# Shaping a minibinder against a Pantoea ANR family regulator

The target is an ANR family transcriptional regulator from Pantoea, or possibly one domain of that protein.

Target sequence: MAKINRNDRYYSVAESAARAERVGQYEQASKLWRKAIKLARKEINACWSAHRAELCNSIIRNGWS

The starting design, an 83-residue minibinder: SEEEIERERKRIERVVKRIARKYFPDLSEEGLEFLPNSIFMDTVMLPFSERSTRLGFVSYLVGKGKSKKEAIKAFKEVMKELA

Computed backbone of the complex, before any changes:
């Protein structure tokens, strides 16, 4: 039976963000990481997702460093 | 399995905390919780390349005012221990 709750949606969105990041779609990845922040139940997941979003933003501005 | 993933999460937590305390003895409790989770998510759950995992780890520590050189050393030691 499929369960749809906030935690399942968090991991689904985080996986999508990671896929976008892996293919270099950093603007899309950043949007998805910010969406993941809102879905995270645990503060540590929200913090980590925010960190990934900021990394994507940095790459957009400066390129890989 | 969920049991294997949880076992690996705890192993990563032990290794990362030990090494982070060695290199950065004044790192906050927040940092000691963040770094193991970052490594776990980046290497087990999603996973990313080692380069992307390193970037996440090192940039967090630099953002907390730690030496980039020391953060890279700590990361290398973490990844060697986990291999």
């Amino acid at each position: 039976m499929a369960k749809i709750n906030r935690n399942d949606r968090y991991y689904s969105v985080a996986e999508s963000a990671a896929r976008a990041e892996r293919v270099g779609q950093y603007e899309q990845a950043s949007k998805l990481w910010r969406k993941a922040i809102k879905l995270a139940r645990k503060e540590i997941n929200a913090c980590w997702s925010a960190h990934r979003a900021e990394l994507c933003n940095s790459i957009i501005r400066n390129g890989w460093s | 399995s969920e049991e294997e993933i949880e076992r690996e999460r705890k192993r990563i937590e032990r290794v990362v905390k030990r090494i982070a305390r060695k290199y950065f003895p004044d790192l906050s409790e927040e940092g000691l919780e963040f770094l193991p989770n970052s490594i776990f998510m980046d290497t087990v759950m999603l996973p990313f390349s080692e380069r992307s995992t390193r970037l996440g780890f090192v940039s967090y520590l630099v953002g907390k005012g730690k030496s980039k050189k020391e953060a890279i050393k700590a990361f290398k030691e973490v990844m060697k221990e986990l291999a």

The site is mostly helical. In the starting complex, binder helix 2 lies across target Y11, I44, C47 and W48, with binder D42 reaching target R52. The following loop sets binder L46, P47 and F48 against a stretch of the target from E15 to R22, with target W33 alongside. Binder helix 3 then meets target H51, L55 and W64.

All structures and outcomes here are model predictions, and none has been checked by experiment. Each mutant changes the binder and is compared with the running best, initially the starting design.

## The loop facing target R22

What does F48E+Y60Q do? Binder F48 rests against target A18, E21, W33 and R52, while binder Y60 only grazes target H51.

Prediction: The pair is strongly deleterious, and the model finds no reliable arrangement for the complex. Putting a carboxylate on a partly nonpolar patch, next to target E21, is a plausible cause, though the two mutations cannot be separated.

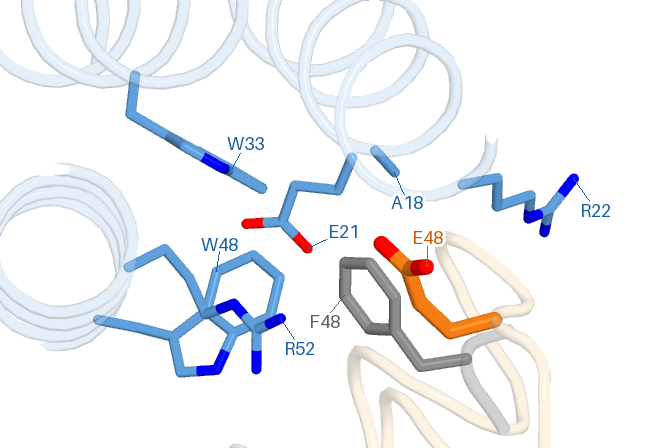
F48E near target A18, E21, W33 and R52, with the old side chain in gray, the new one in orange and target residues in blue. Each close-up shows one of several predicted models, with close polar atoms joined by dashes; a bond that most other predictions lack is treated as absent in the text.

How does L46N fare? Binder L46 lies against target E15, A18 and W48, and its backbone hydrogen bonds to target R22.

Prediction: This mutant is expected to bind far worse, with no dependable placement on the target. Asparagine is close to leucine in size but polar, so the spot probably needs a hydrocarbon side chain.

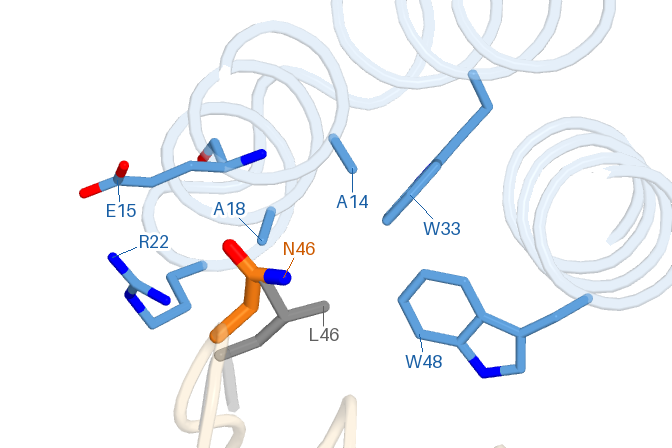
L46N with target E15, A18, R22 and W48.

What follows from P47M? Binder P47 contacts the target through a backbone hydrogen bond to R22.

Prediction: The effect is strongly negative, and the binding geometry becomes uncertain. Methionine has the same backbone carbonyl, so the contact alone does not explain this. Proline's rigid ring may hold the loop in the shape the site requires.

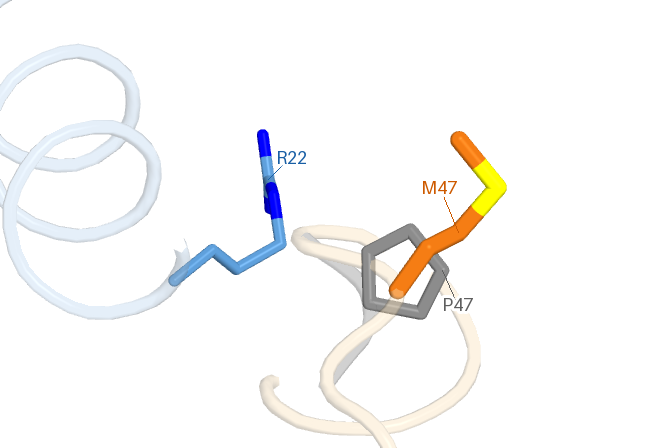
P47M beside target R22.

What about P47E+F48K? These mutations replace the proline whose backbone bonds to target R22 and the phenylalanine that covers target A18, E21, W33 and R52.

Prediction: Together they are very damaging, leaving no trustworthy model of the complex. Opposite charges on target R22 and E21 might seem inviting, but the loop gives up both rigidity and nonpolar surface, and either loss could be responsible. The starting design remains the running best.

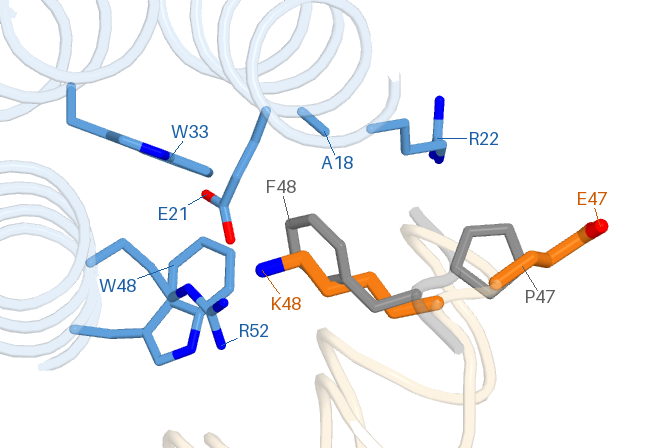
P47E+F48K laid onto the earlier design's pose, with target A18, E21, R22, W33 and R52.

## The binder's helices

What is the effect of E33K+G56A? Binder E33, in helix 2, brushes target I44. Binder G56, in helix 3, makes a backbone hydrogen bond to target H51.

Prediction: The pair is beneficial and becomes the running best. Both positions keep their contacts, while binder L46 shifts from target A18 to A14. Alanine favors a helix more than glycine does, which may help, but this comparison cannot divide the credit.

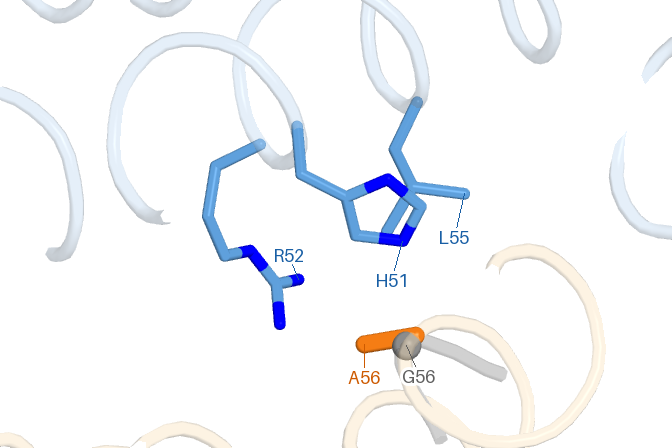
G56A with target H51, R52 and L55.

What happens with A56G, which leaves binder K33 in place? The alanine's backbone bonds to target H51.

Prediction: Reversion is predicted to make binding far worse. Glycine retains the hydrogen bond, so the difference comes down to a methyl group, which probably steadies helix 3 or fills a little space near the target. A56 stays, and the separate value of K33 remains unknown.

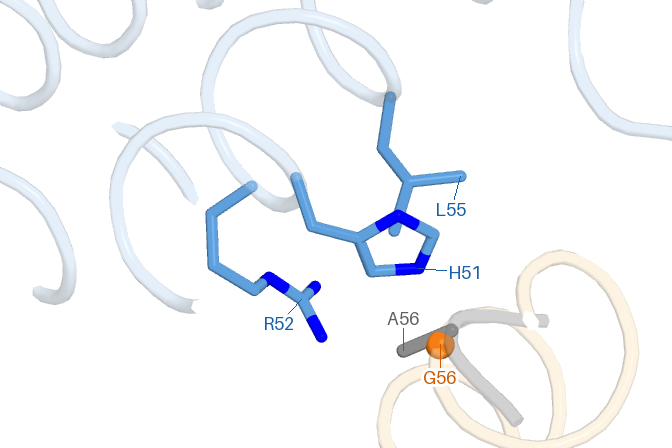
A56G with target H51, R52 and L55.

Does K68R change anything? Binder K68, in helix 4, has only a glancing contact with target S65.

Prediction: The mutation is neutral and is not kept. Arginine makes no lasting contact with the target, as might be expected when one positive residue replaces another at the fringe of the site.

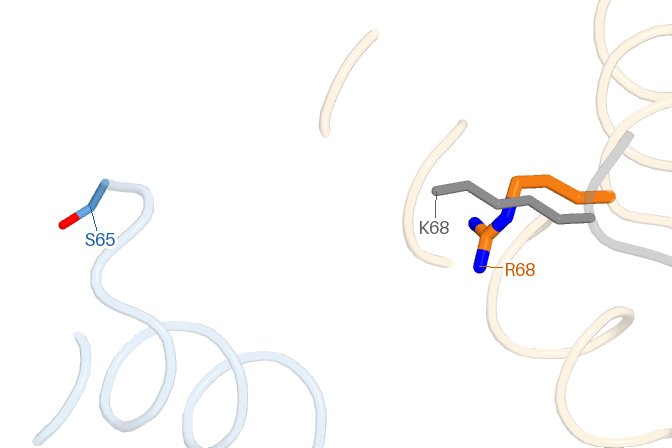
K68R near target S65.

How does the interface respond to D42Y? In the running best, binder D42 forms a salt bridge from helix 2 to target R52.

Prediction: Tyrosine is severely deleterious, and the model can no longer place the binder with confidence. It removes the negative charge and brings a large ring close to target W48 and R52, so lost pairing and crowding are both likely contributors.

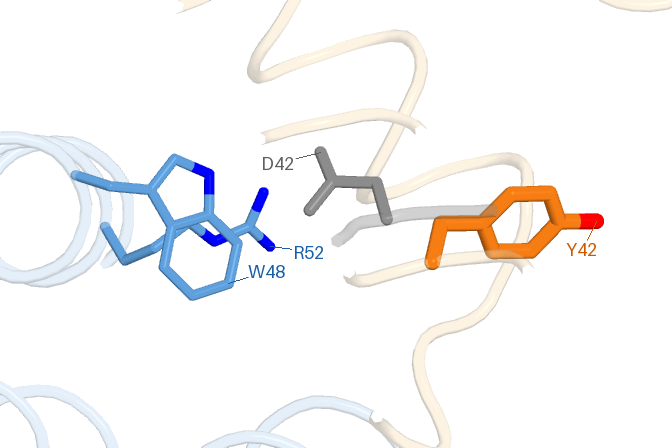
D42Y with target W48 and R52.

What does S52Q bring? Binder S52, in helix 3, hydrogen bonds to target R52.

Prediction: The mutant is inferior by the score. Glutamine only skims target E21, R22 and R52. Binder F48 picks up target R22, but binder R51 loses target W64. The longer side chain may fit poorly here and disturb its neighbors.

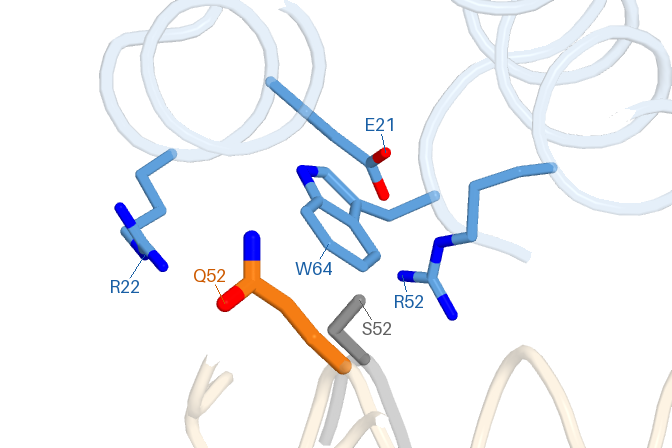
S52Q with target E21, R22, R52 and W64.

## Around target A18, W48 and R52

How does F48L compare? At this stage binder F48 sits against target A18, E21 and R52.

Prediction: Leucine is advantageous, and F48L joins the running best. It keeps those contacts. Binder L46 also reaches target A18 and W33, and binder S38 gains a hydrogen bond to target W48, although binder F34 loses touch with target C47. A smaller side chain that is still hydrophobic seems to let the loop settle more closely.

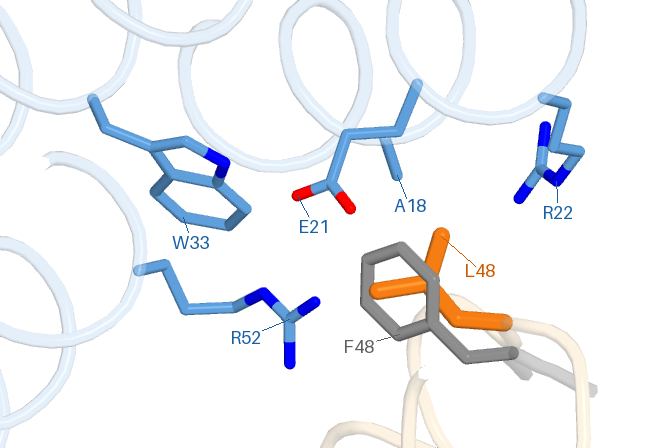
F48L with target A18, E21, W33 and R52.

What comes of D42E? The binder's aspartate pairs with target R52 through a salt bridge.

Prediction: The effect is positive, and E42 is carried forward. Glutamate preserves the salt bridge, hydrogen bonds to target W48 and lies against both target side chains. Its extra methylene probably provides the reach to do all this with the same charge. That apparently outweighs the contacts lost between binder L46 and target A14, and between binder L48 and target R52.

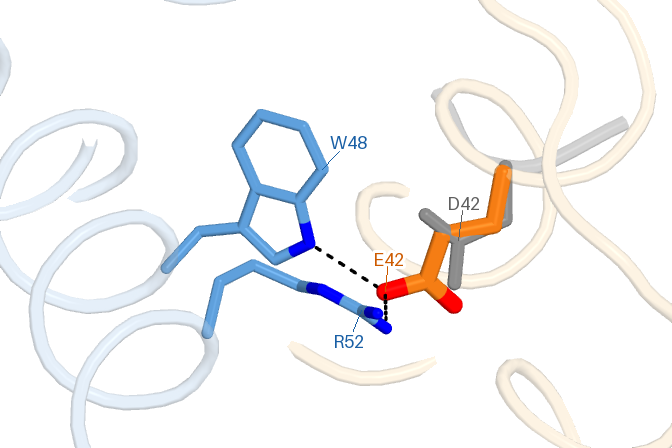
D42E with target W48 and R52.

Where does L48N lead? Binder L48 now covers target A18 and E21.

Prediction: Modelled binding is much worse. Asparagine makes only faint contact with target E21, R22 and R52. Binder L46 leaves target A18, and binder E42 loses its hydrogen bond to target W48. New contacts elsewhere, including binder M45 with target Y11, do not compensate. A polar amide is probably a poor cover for the methyl group of target A18.

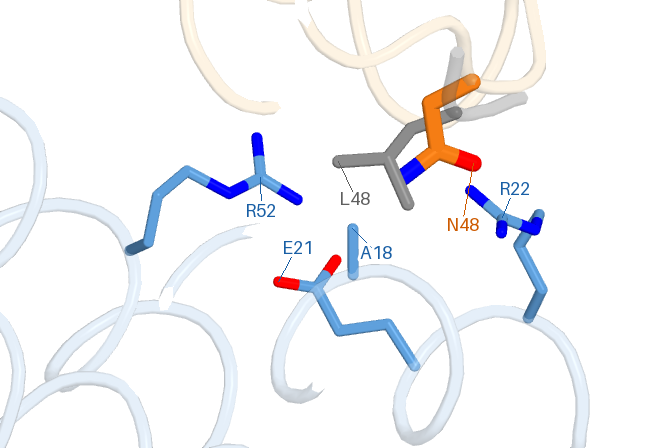
L48N with target A18, E21, R22 and R52.

What does S38R do to the complex? Binder S38, in helix 2, hydrogen bonds to target W48.

Prediction: Arginine is highly damaging, and no convincing bound structure emerges. A long, positive side chain may lack room beside target W48, and it could also be repelled by target R52.

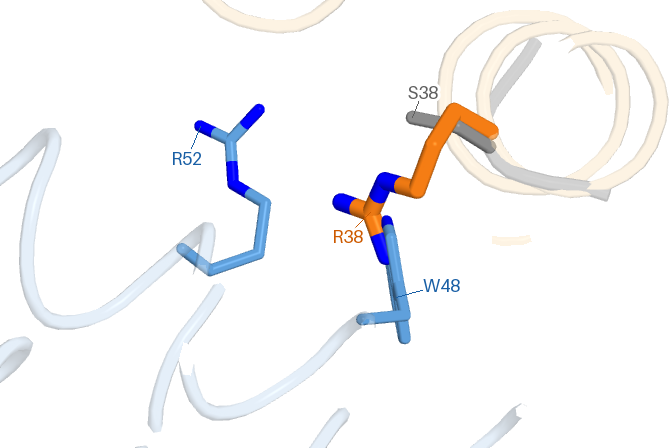
S38R laid onto the earlier design's pose, with target W48 and R52.

What is the outcome of L46I? Binder L46 touches target E15, A18, W33 and W48, with a backbone hydrogen bond to target R22.

Prediction: Isoleucine is tolerated, with no clear gain, so leucine stays. The new side chain contacts target A14, E15 and W48, while the bond to target R22 and the one from binder S38 to target W48 both disappear. Set beside L46N, this suggests that hydrophobic character matters more than the exact set of contacts.

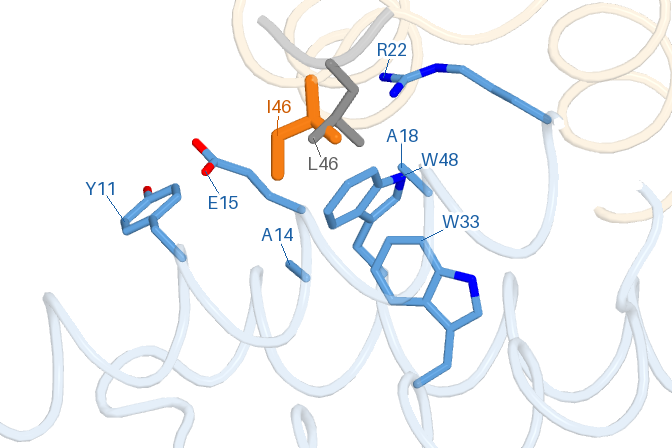
L46I with target A14, E15, A18, W33 and W48.

## The target's aromatic residues and their neighbors

How does K33H+F34L perform? Binder K33 grazes target I44, and binder F34 lies across target C47, W48 and H51.

Prediction: The pair is expected to bind worse. H33 is as peripheral as the lysine, while L34 keeps target C47 and W48 but misses H51. Binder Y60 gains contact with that histidine, and binder E42 sits less closely against target W48. Losing the broad phenyl ring is a reasonable explanation, although neither mutation is tried alone.

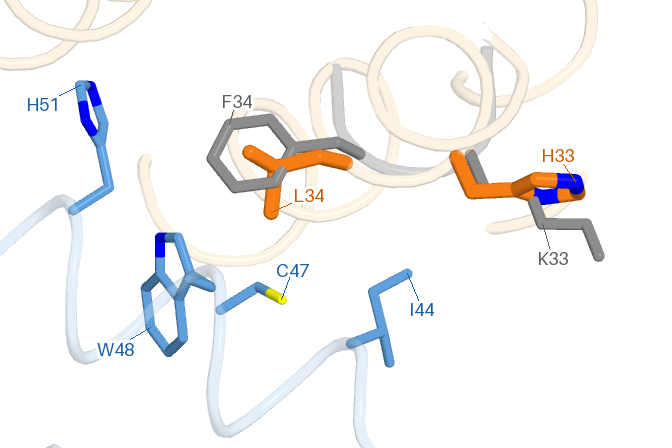
K33H+F34L with target I44, C47, W48 and H51.

What difference does M41F make? Binder M41 rests between target Y11 and W48.

Prediction: The change is neutral, and methionine is retained. Phenylalanine meets the same two aromatic residues, so this spot appears to accept either a flexible or a flat hydrophobic group.

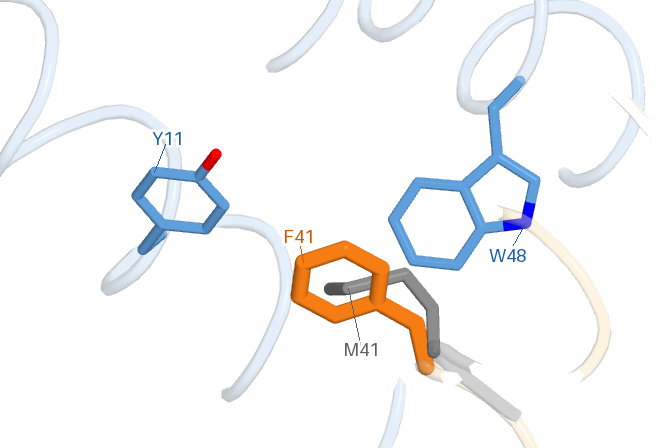
M41F with target Y11 and W48.

What is the effect of S52T? In the running best, binder S52 hydrogen bonds to target R52 and touches target W64.

Prediction: Threonine comes out about level with serine and is not adopted. It keeps the contact with target W64 but drops the hydrogen bond. That bond therefore seems dispensable, and the cost of S52Q more likely reflects glutamine's length.

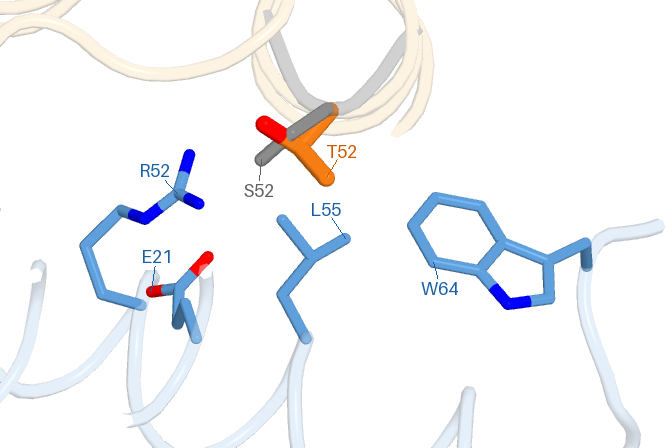
S52T with target E21, R52, L55 and W64.

What happens with R51P+Y60H? Binder R51 leans on target W64, while binder Y60 makes slight contact with target H51.

Prediction: The combination is tolerated but brings no advantage, leaving the running best unchanged. Proline still meets target W64, and histidine stays marginal. Binder L46 trades target A18 for A14 and loses its backbone bond to target R22. Proline may be acceptable because position 51 lies near the start of helix 3, where it disrupts little.

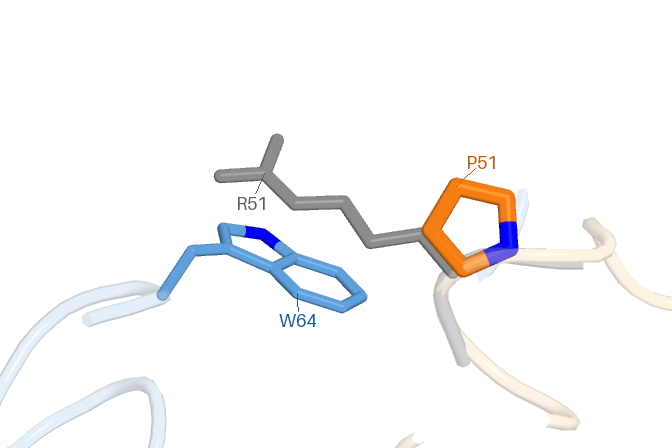
R51P beside target W64.

How does L48H fare? The binder's leucine sits against target A18 and E21.

Prediction: The effect is strongly negative, even though histidine touches the same residues. Binder L46 loses target A18 and its bond to target R22, and binder L55 loses target I59. Binder M45, L46 and S52 gain other contacts. Similar loop shifts are tolerated in other mutants, so the likelier problem is a polar ring on a patch that suits leucine or phenylalanine.

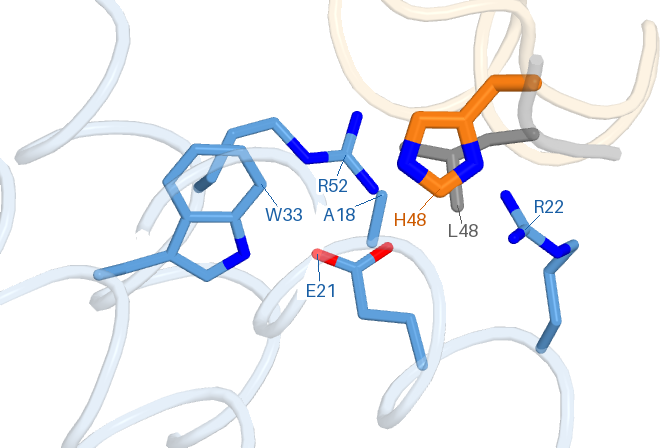
L48H with target A18, E21, R22, W33 and R52.

## What this target wants from a binder

The best design overall carries E33K+D42E+F48L+G56A. It is predicted to bind far better than the starting design, and its interface is modelled with confidence.

Final sequence: SEEEIERERKRIERVVKRIARKYFPDLSEEGLKFLPNSIFMETVMLPLSERSTRLAFVSYLVGKGKSKKEAIKAFKEVMKELA

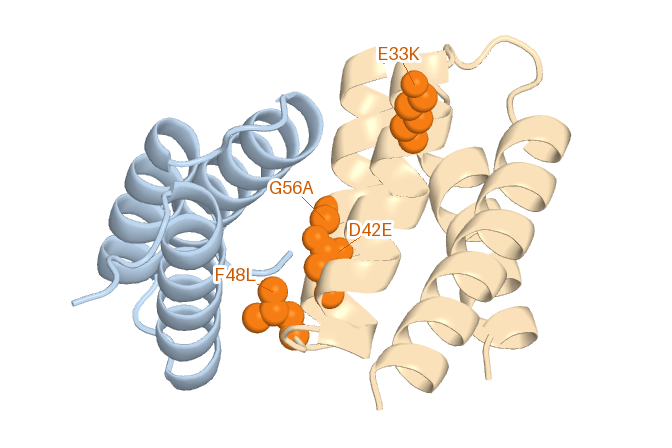
The whole final complex, with the target in pale blue, the binder in pale orange and side chains that differ from the start as orange spheres.

The predictions favor a firm, hydrophobic loop over target A18, W33 and W48. That means leucine or isoleucine at binder position 46, proline at 47, and leucine ahead of phenylalanine at 48. Polar replacements at 46 or 48 fare badly, despite the charged target residues nearby.

In helix 2, they favor surrounding target W48 with a small residue such as serine at 38, methionine or phenylalanine at 41 and, more tentatively, phenylalanine at 34. Glutamate is preferred at 42, where it engages both target W48 and R52. Arginine at 38 and tyrosine at 42 are choices to avoid.

In helix 3, they favor alanine over glycine at 56, beside target H51, and serine or threonine over glutamine at 52. Binder L55 against target L55, I59 and W64, binder S59 against target H51, and binder N37 against target I44 complete the modelled interface, though none is varied. Binder positions 51, 60 and 68 appear more forgiving, on the few substitutions tried.